The target was a pentapeptide repeat-containing protein from Mesangiospermae, possibly a single domain of it.

Target sequence: QGADLSDADLRNADFSLANVTKVNLTNANLEGALVTGNTSFKGSNIYGADFTDVPLRDDQRDYLCKIADGVNTTTGNATKETLFCK

Starting nanobody, numbered sequentially rather than by an antibody scheme: QVQLVESGGGLVQAGGSLRLSCAASGSTGPFLTMGWYRQAPGKQREVVATSFIDGLTLYADSVKGRFTISRDNDKNTVDLQMNNLKPEDTADYYCRARLLAMRPNEPPYWGQGTQVTVSS

Here is the predicted structure of the unmutated complex.
Amino acid sequence: QGADLSDADLRNADFSLANVTKVNLTNANLEGALVTGNTSFKGSNIYGADFTDVPLRDDQRDYLCKIADGVNTTTGNATKETLFCK
Amino acid sequence: QVQLVESGGGLVQAGGSLRLSCAASGSTGPFLTMGWYRQAPGKQREVVATSFIDGLTLYADSVKGRFTISRDNDKNTVDLQMNNLKPEDTADYYCRARLLAMRPNEPPYWGQGTQVTVSS
């Protein structure tokens, strides 16, 4: 989508019909956001984003885990931990 | 409004097992997630296991192979079977649930916690 959603409170947002590519999600709180296997995060900045309770497929999770870094400034949760990264 | 009540905590020797149970009452679902978190003294609360409505289960690396989460959507319960317990599993364990149809920005529901102590 190309939006700047840094620091946004996106809890329970429905992205099932949206594309999340090239979006600034720095420190965004995505807790409980709904996505499908077709939802793409390619090109997005997820530094400090909180993915708690987001239903991600293994391929989506693997992609996000490769670029995950930081700790959410509001929730205190590390992005890697919210994604169940290794 | 959802109320979560945990049970099954206690004192156990290292290598032992415990089964935690959490029952939801009030607004009765459907739940997007039901799961377990824990908090050891002086530590941040951390995720242990999460069960999604579609059957996906995820585990923290520290408990993989030892803990098993299961849920019963008819009873709105989620259980955590904890095997081969270690002293580092000592913590307050909290049930957490999120309704499928939650309002934007609405926080998840938490239980009051159940204490698990693993002695060496």
């Amino acid at each position: 989508q190309g939006a700047d959603l840094s620091d946004a409170d996106l809890r329970n947002a429905d992205f099932s019909l949206a594309n999340v590519t090239k979006v600034n999600l720095t420190n965004a709180n995505l807790e409980g956001a709904l996505v499908t296997g077709n939802t793409s995060f390619k090109g997005s900045n997820i530094y400090g984003a909180d993915f708690t309770d987001v239903p991600l497929r293994d391929d989506q999770r693997d992609y996000l885990c490769k670029i995950a870094d930081g700790v959410n400034t509001t929730t205190g949760n590390a992005t890697k931990e919210t994604l169940f990264c290794k | 409004q959802v109320q979560l009540v945990e049970s099954g905590g206690g004192l156990v020797q290292a290598g032992g097992s415990l089964r935690l149970s959490c029952a939801a009452s009030g607004s009765t679902g459907p739940f997007l997630t039901m799961g377990w978190y824990r908090q050891a003294p002086g530590k941040q609360r951390e995720v242990v296991a999460t069960s999604f409505i579609d059957g996906l289960t995820l585990y923290a690396d520290s408990v993989k192979g030892r803990f098993t989460i299961s849920r019963d959507n008819d009873k709105n319960t989620v259980d955590l079977q904890m095997n081969n317990l270690k002293p580092e599993d000592t913590a307050d364990y909290y049930c957490r649930a999120r309704l499928l149809a939650m309002r934007p920005n609405e926080p998840p529901y938490w239980g009051q916690g159940t204490q698990v102590t693993v002695s060496s």

All structures and outcomes here were computed rather than measured, and real binding may differ.

## Variant 1: R98F and N105V

According to the prediction, R98F with N105V made the binder far worse at holding the target. In CDR3, R98 had formed salt bridges with target E31 and D53 and a hydrogen bond to target N12, while N105 had hydrogen-bonded to target D9. Neither hydrophobic replacement could make such side-chain bonds, and no reliable pose emerged. The starting design remained the template, the best design so far and the basis for the next variant.

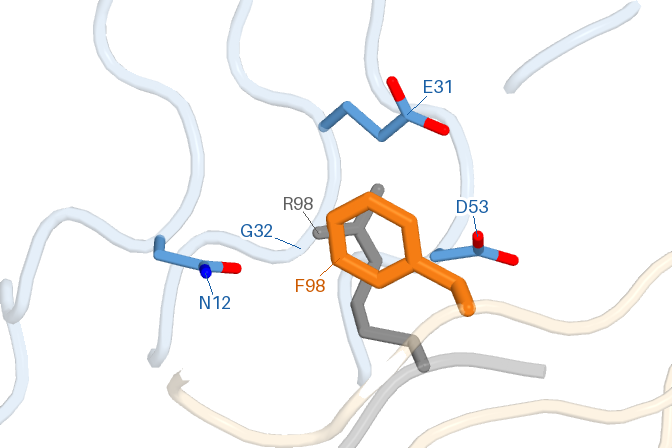
R98F beside target N12, E31, G32 and D53, with the old side chain gray, the new one orange and target residues blue. Here and below, any dashes link polar atoms that lie close in one sampled model; a bond that most other predictions lack is treated as absent in the text.

## Variant 2: F52L and Y59F

With F52L and Y59F in CDR2, engagement with the target likely faded sharply. F52 had rested against target D53, V54 and P55, whereas Y59 only grazed target F84. The variant could not be placed confidently. Aromatic rings stack well on proline, so losing the ring at 52 was the more plausible cause.

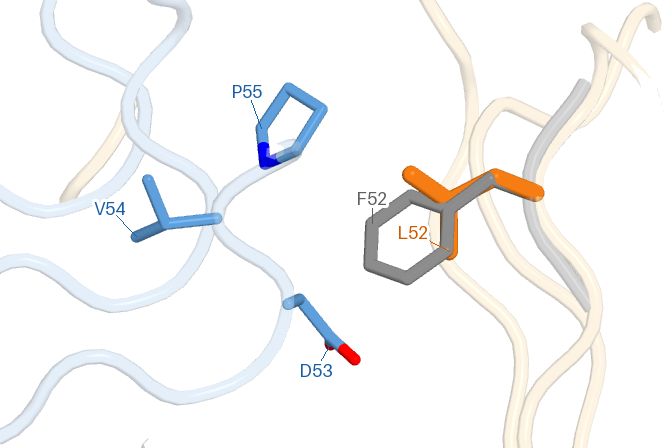
F52L, overlaid on the template's pose, with target D53, V54 and P55.

## Variant 3: T33L and N105H

T33L and N105H sent predicted binding far below the template's. T33 in CDR1 had sat against target D53, and N105 had bonded to both the side chain and backbone of target D9. The new geometry was uncertain, but leucine may have crowded D53, and histidine may have fitted poorly beside D9.

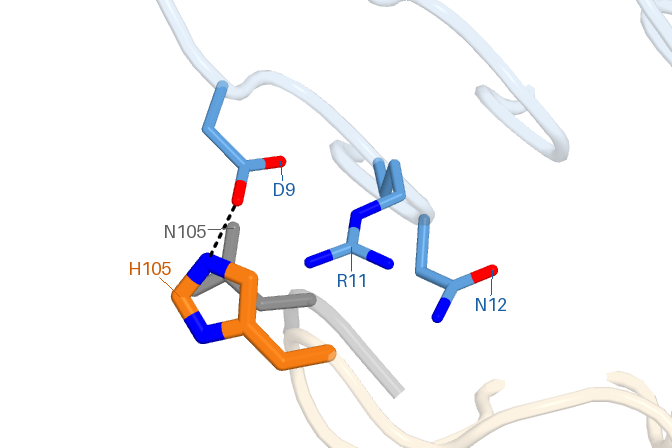
N105H near target D9, R11 and N12.

## Variant 4: R96F and M102Y

R96F and M102Y, both in CDR3, were expected to lower affinity greatly. R96 had paired with target E31 and D53, and M102 had leaned on target N12. No dependable pose resulted. Removing a positive charge from two carboxylates was probably costly, though the bulky tyrosine could have contributed.

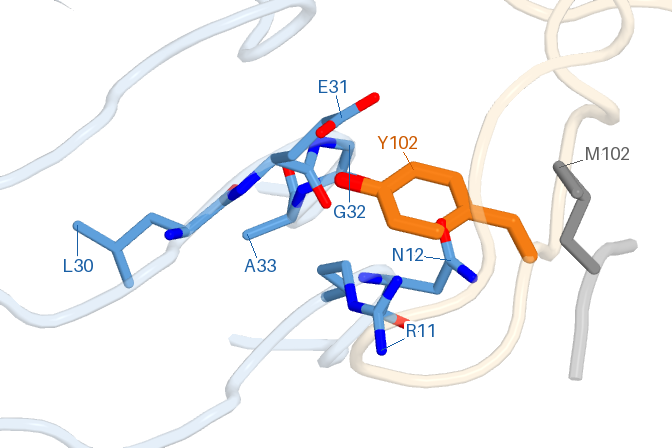
M102Y, overlaid on the template's pose, with target R11, N12, E31 and G32.

## Variant 5: R96Y and P107I

Under R96Y and P107I, modelled affinity moved steeply downward. P107 in CDR3 had only brushed target R11, although its ring may have shaped the loop. The binder's placement was unresolved, but tyrosine, despite its hydroxyl, lacked the charge behind R96's salt bridges.

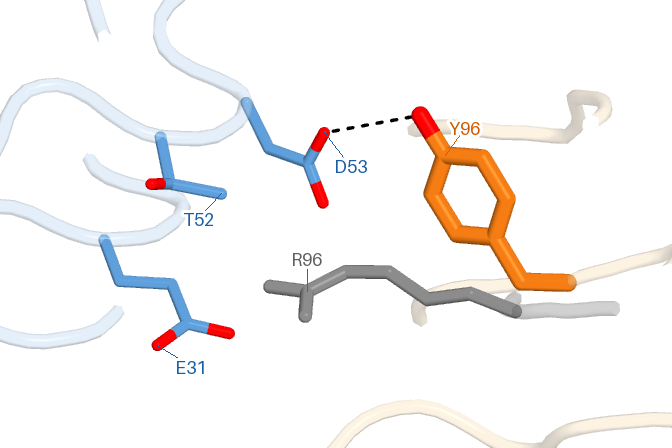
R96Y with target E31, T52 and D53.

## Variant 6: R96E and R103L

The computed estimate was that R96E with R103L weakened binding. Glutamate put a negative charge where arginine had faced target E31 and D53, inviting repulsion. R103 in CDR3 had bonded to target N12 through its backbone, as leucine could in principle. Without a trustworthy pose, contacts could not explain why this loss was milder than with aromatics at 96.

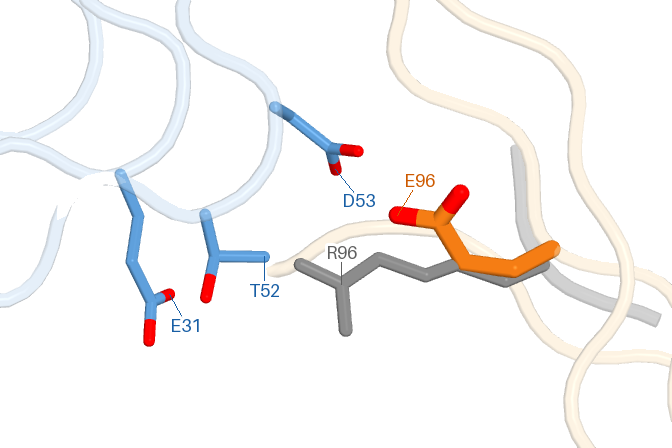
R96E with target E31, T52 and D53.

## Variant 7: F52V and R98K

F52V with R98K was predicted to leave the binder much less able to hold the target. No convincing complex emerged. Valine offered less surface to target P55, and lysine kept the charge at 98 but lost arginine's flat guanidinium group, which can bond to several partners at once. Either change could have been responsible.

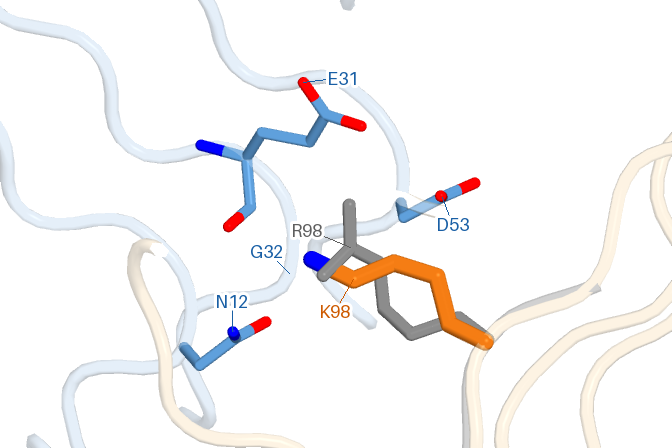
R98K, overlaid on the template's pose, with target N12, E31, G32 and D53.

## Variant 8: L32T and F52L

The L32T and F52L variant likely engaged the target far more weakly. Binder L32 in CDR1 had made a hydrophobic contact with target L34, a role less suited to small, polar threonine. With the ring at 52 also gone, two packing contacts were probably compromised, though the pose was uncertain.

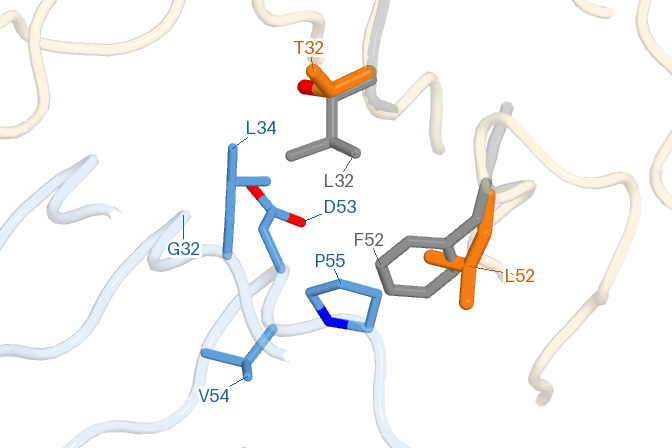
F52L and L32T, overlaid on the template's pose, with target G32, L34, D53, V54 and P55.

## Variant 9: L58R and N105G

L58R and N105G put predicted binding above the template's. In CDR2, L58 had simply touched target F84. Arginine kept that contact and added a salt bridge to target D58 and a hydrogen bond to the backbone of target L56. It also lay against target R61, despite their like charges.

G105 gave up the contacts with target D9 but kept its backbone bonds to target R11, and binder L32 gained contact with target G32. Arginine's new bonds plausibly drove the gain, although neither mutation was tested alone. This variant became the template.

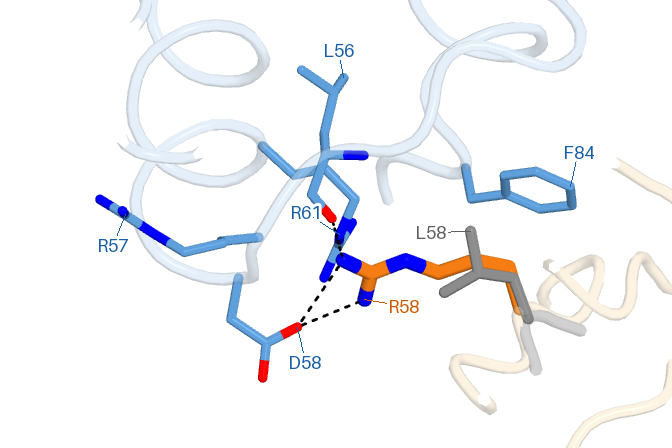
L58R among target L56, R57, D58, R61 and F84.

## Variant 10: M102V and R103K

M102V and R103K were expected to leave affinity about the same. Valine still touched target N12, and lysine kept the backbone bond to it, suggesting that neither contact required the original side chain. Binder T33 gained a hydrogen bond to target D53 without evident net benefit. The mutations were not carried forward.

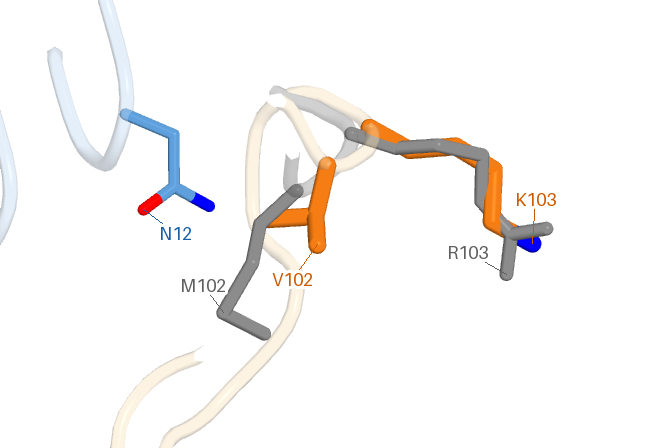
R103K and M102V beside target N12.

## Variant 11: L56F and P107W

Under L56F and P107W, computed affinity dropped sharply. Binder L56 in CDR2 had only skimmed the target's own L56, and P107 had been equally marginal at target R11. No reliable pose showed what happened; large rings at these edges may have crowded the target or disturbed the binder's loops.

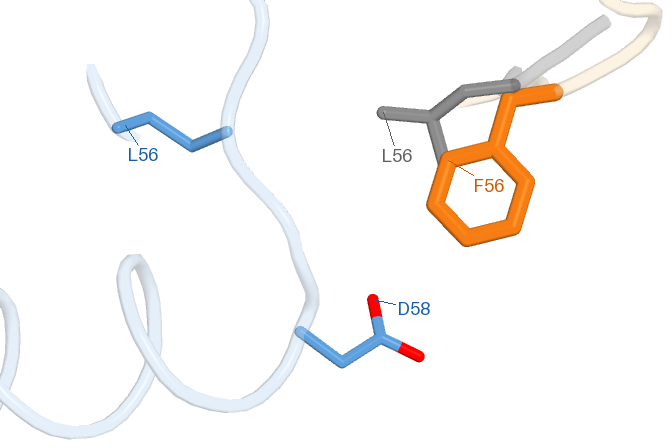
Binder L56F near target L56 and D58.

## Variant 12: R58S and G105F

The forecast for R58S with G105F was much weaker binding. Serine still touched target F84 but lost the contacts with target L56, D58 and R61. F105 gained packing against target D9 and R11 while losing the backbone-to-backbone bond with R11. The added packing apparently could not repay the lost polar bonds.

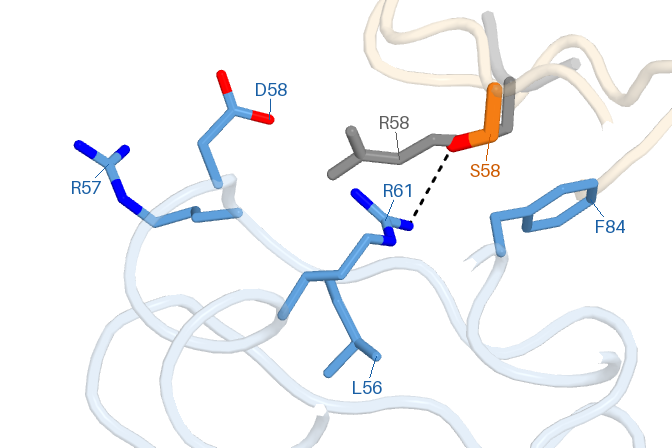
R58S among target L56, R57, D58, R61 and F84.

## Variant 13: F52L and G105Y

In the prediction, F52L and G105Y greatly loosened the binder's hold. The complex could not be modelled confidently. Leucine again removed the ring from target P55, while tyrosine may have disturbed the backbone approach to target R11, as phenylalanine perhaps had.

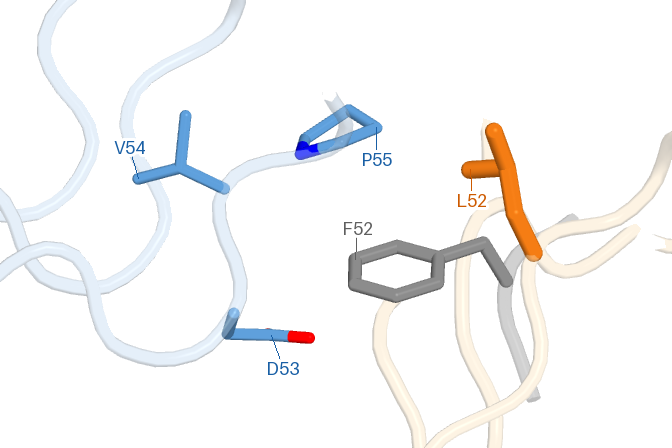
F52L with target D53, V54 and P55.

## Variant 14: T33R and R58W

With T33R and R58W, engagement likely fell a long way. Tryptophan could not reproduce R58's salt bridge to target D58. Arginine at 33 offered a complementary charge to target D53, but may have been too large for a spot already served by binder R96 and R98. No firm pose was available to check this.

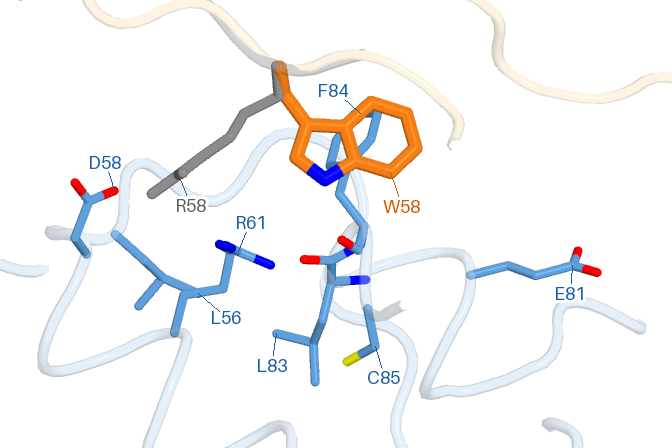
R58W, overlaid on the template's pose, with target L56, D58, R61 and F84.

## Variant 15: F52E and R98H

F52E and R98H left predicted binding far below the template's. The pose was unclear, but both mutations looked unfavorable around target D53: glutamate replaced a packing ring with a like charge, and short, mostly neutral histidine was unlikely to sustain R98's salt bridges.

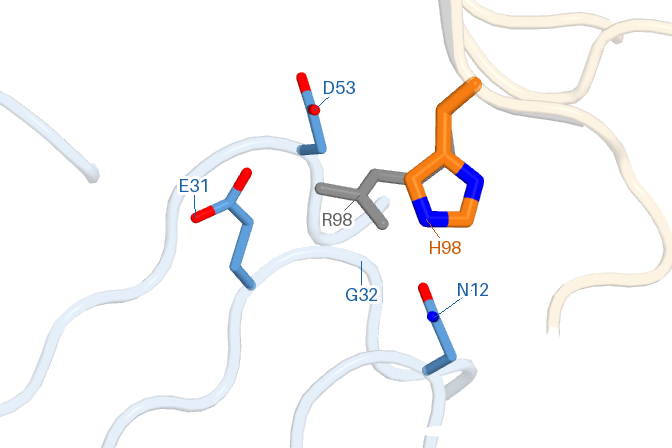
R98H, overlaid on the template's pose, with target N12, E31, G32 and D53.

## Variant 16: L56V and M102L

L56V and M102L were expected to raise affinity. V56 still only grazed target L56, and L102 rested on target N12 as methionine had. Binder T33 gained a hydrogen bond to target D53, but that bond had also appeared in variant 10 without improvement, so the contacts did not fully explain the gain. Both mutations entered the template.

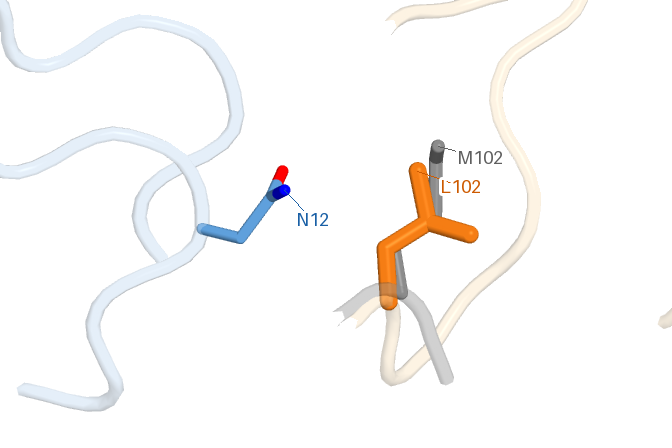
M102L beside target N12.

## Variant 17: T33S and L102M

Under T33S and L102M, predicted affinity moved downward. Serine kept the hydrogen bond to target D53 but lost the packing against it, suggesting a role for threonine's methyl group. Methionine still touched target N12, yet restoring it undid half of the previous change and may have shared the cost.

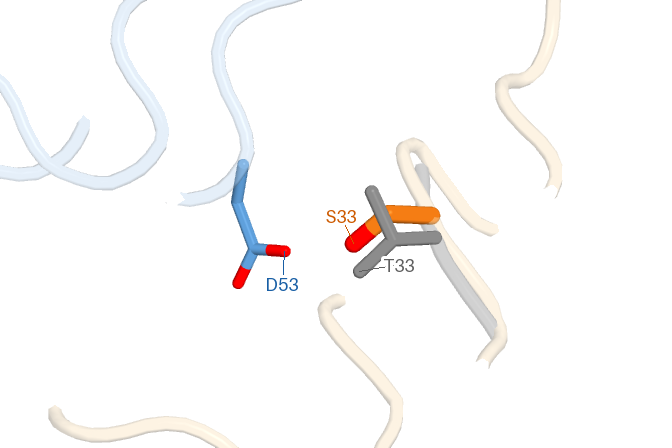
T33S beside target D53.

## Variant 18: D54N and P108W

The expectation for D54N with P108W was greatly weakened binding. N54 in CDR2 packed more closely on target P55, while W108 in CDR3, like proline, hardly reached target E31. Binder L32, F52 and R98 gained contacts, but L102 lost target N12 and G105 lost its bonds to target R11. Tryptophan may have displaced CDR3, outweighing the gains.

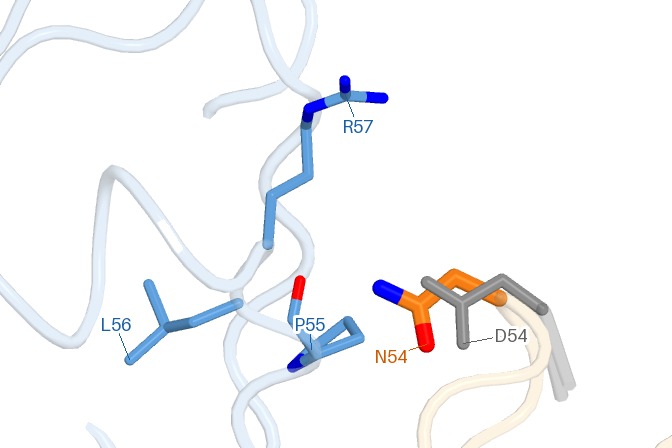
D54N near target P55, L56 and R57.

## Variant 19: T33N and R58E

According to the prediction, T33N with R58E made the binder far poorer at holding the target. No credible pose emerged. Glutamate reversed the charge facing target D58, probably turning attraction into repulsion, and asparagine may not have matched threonine's fit against target D53. The template stayed unchanged.

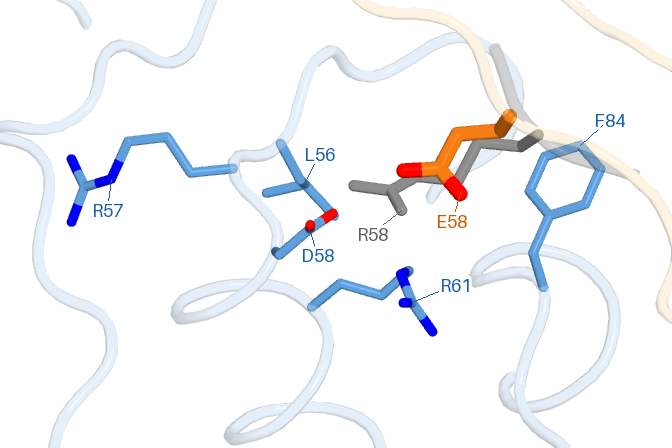
R58E among target L56, R57, D58, R61 and F84.

## What the predictions favored

The best design was variant 16, carrying L56V, L58R, M102L and N105G. Its predicted binding was far better than the starting nanobody's, with moderate confidence in the modelled interface.

Final sequence: QVQLVESGGGLVQAGGSLRLSCAASGSTGPFLTMGWYRQAPGKQREVVATSFIDGVTRYADSVKGRFTISRDNDKNTVDLQMNNLKPEDTADYYCRARLLALRPGEPPYWGQGTQVTVSS

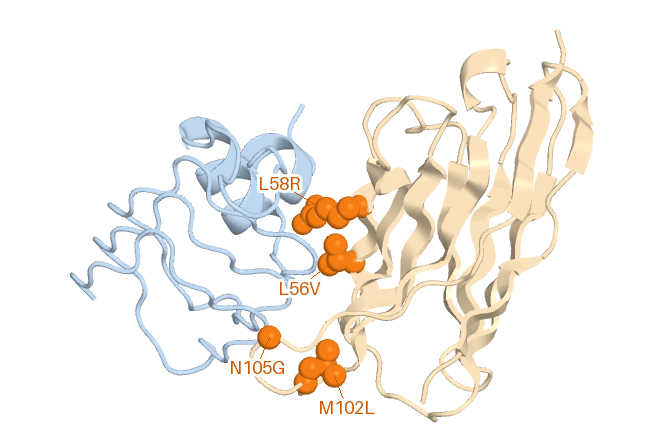
The final complex, with the target pale blue, the binder pale orange and side chains that differ from the start as orange spheres.

Because mutations came in pairs, preferences at single positions remained inferences. The predictions favored arginines at binder 96 and 98 against target E31 and D53, phenylalanine at 52 over target D53 to P55, threonine at 33 beside target D53, and leucine at 32 against target L34. They also favored arginine at binder 58, long enough to touch target F84, alongside framework V47 and T50, while pairing with target D58.

Near target R11 and N12, the favored CDR3 relied on backbone bonds from positions 103, 105 and 106, with glycine at 105 and an aliphatic side chain at 102. The changes to avoid were replacing the salt-bridging arginines, removing the ring at 52, and adding bulky aromatics at binder 56, 102, 105, 107 or 108.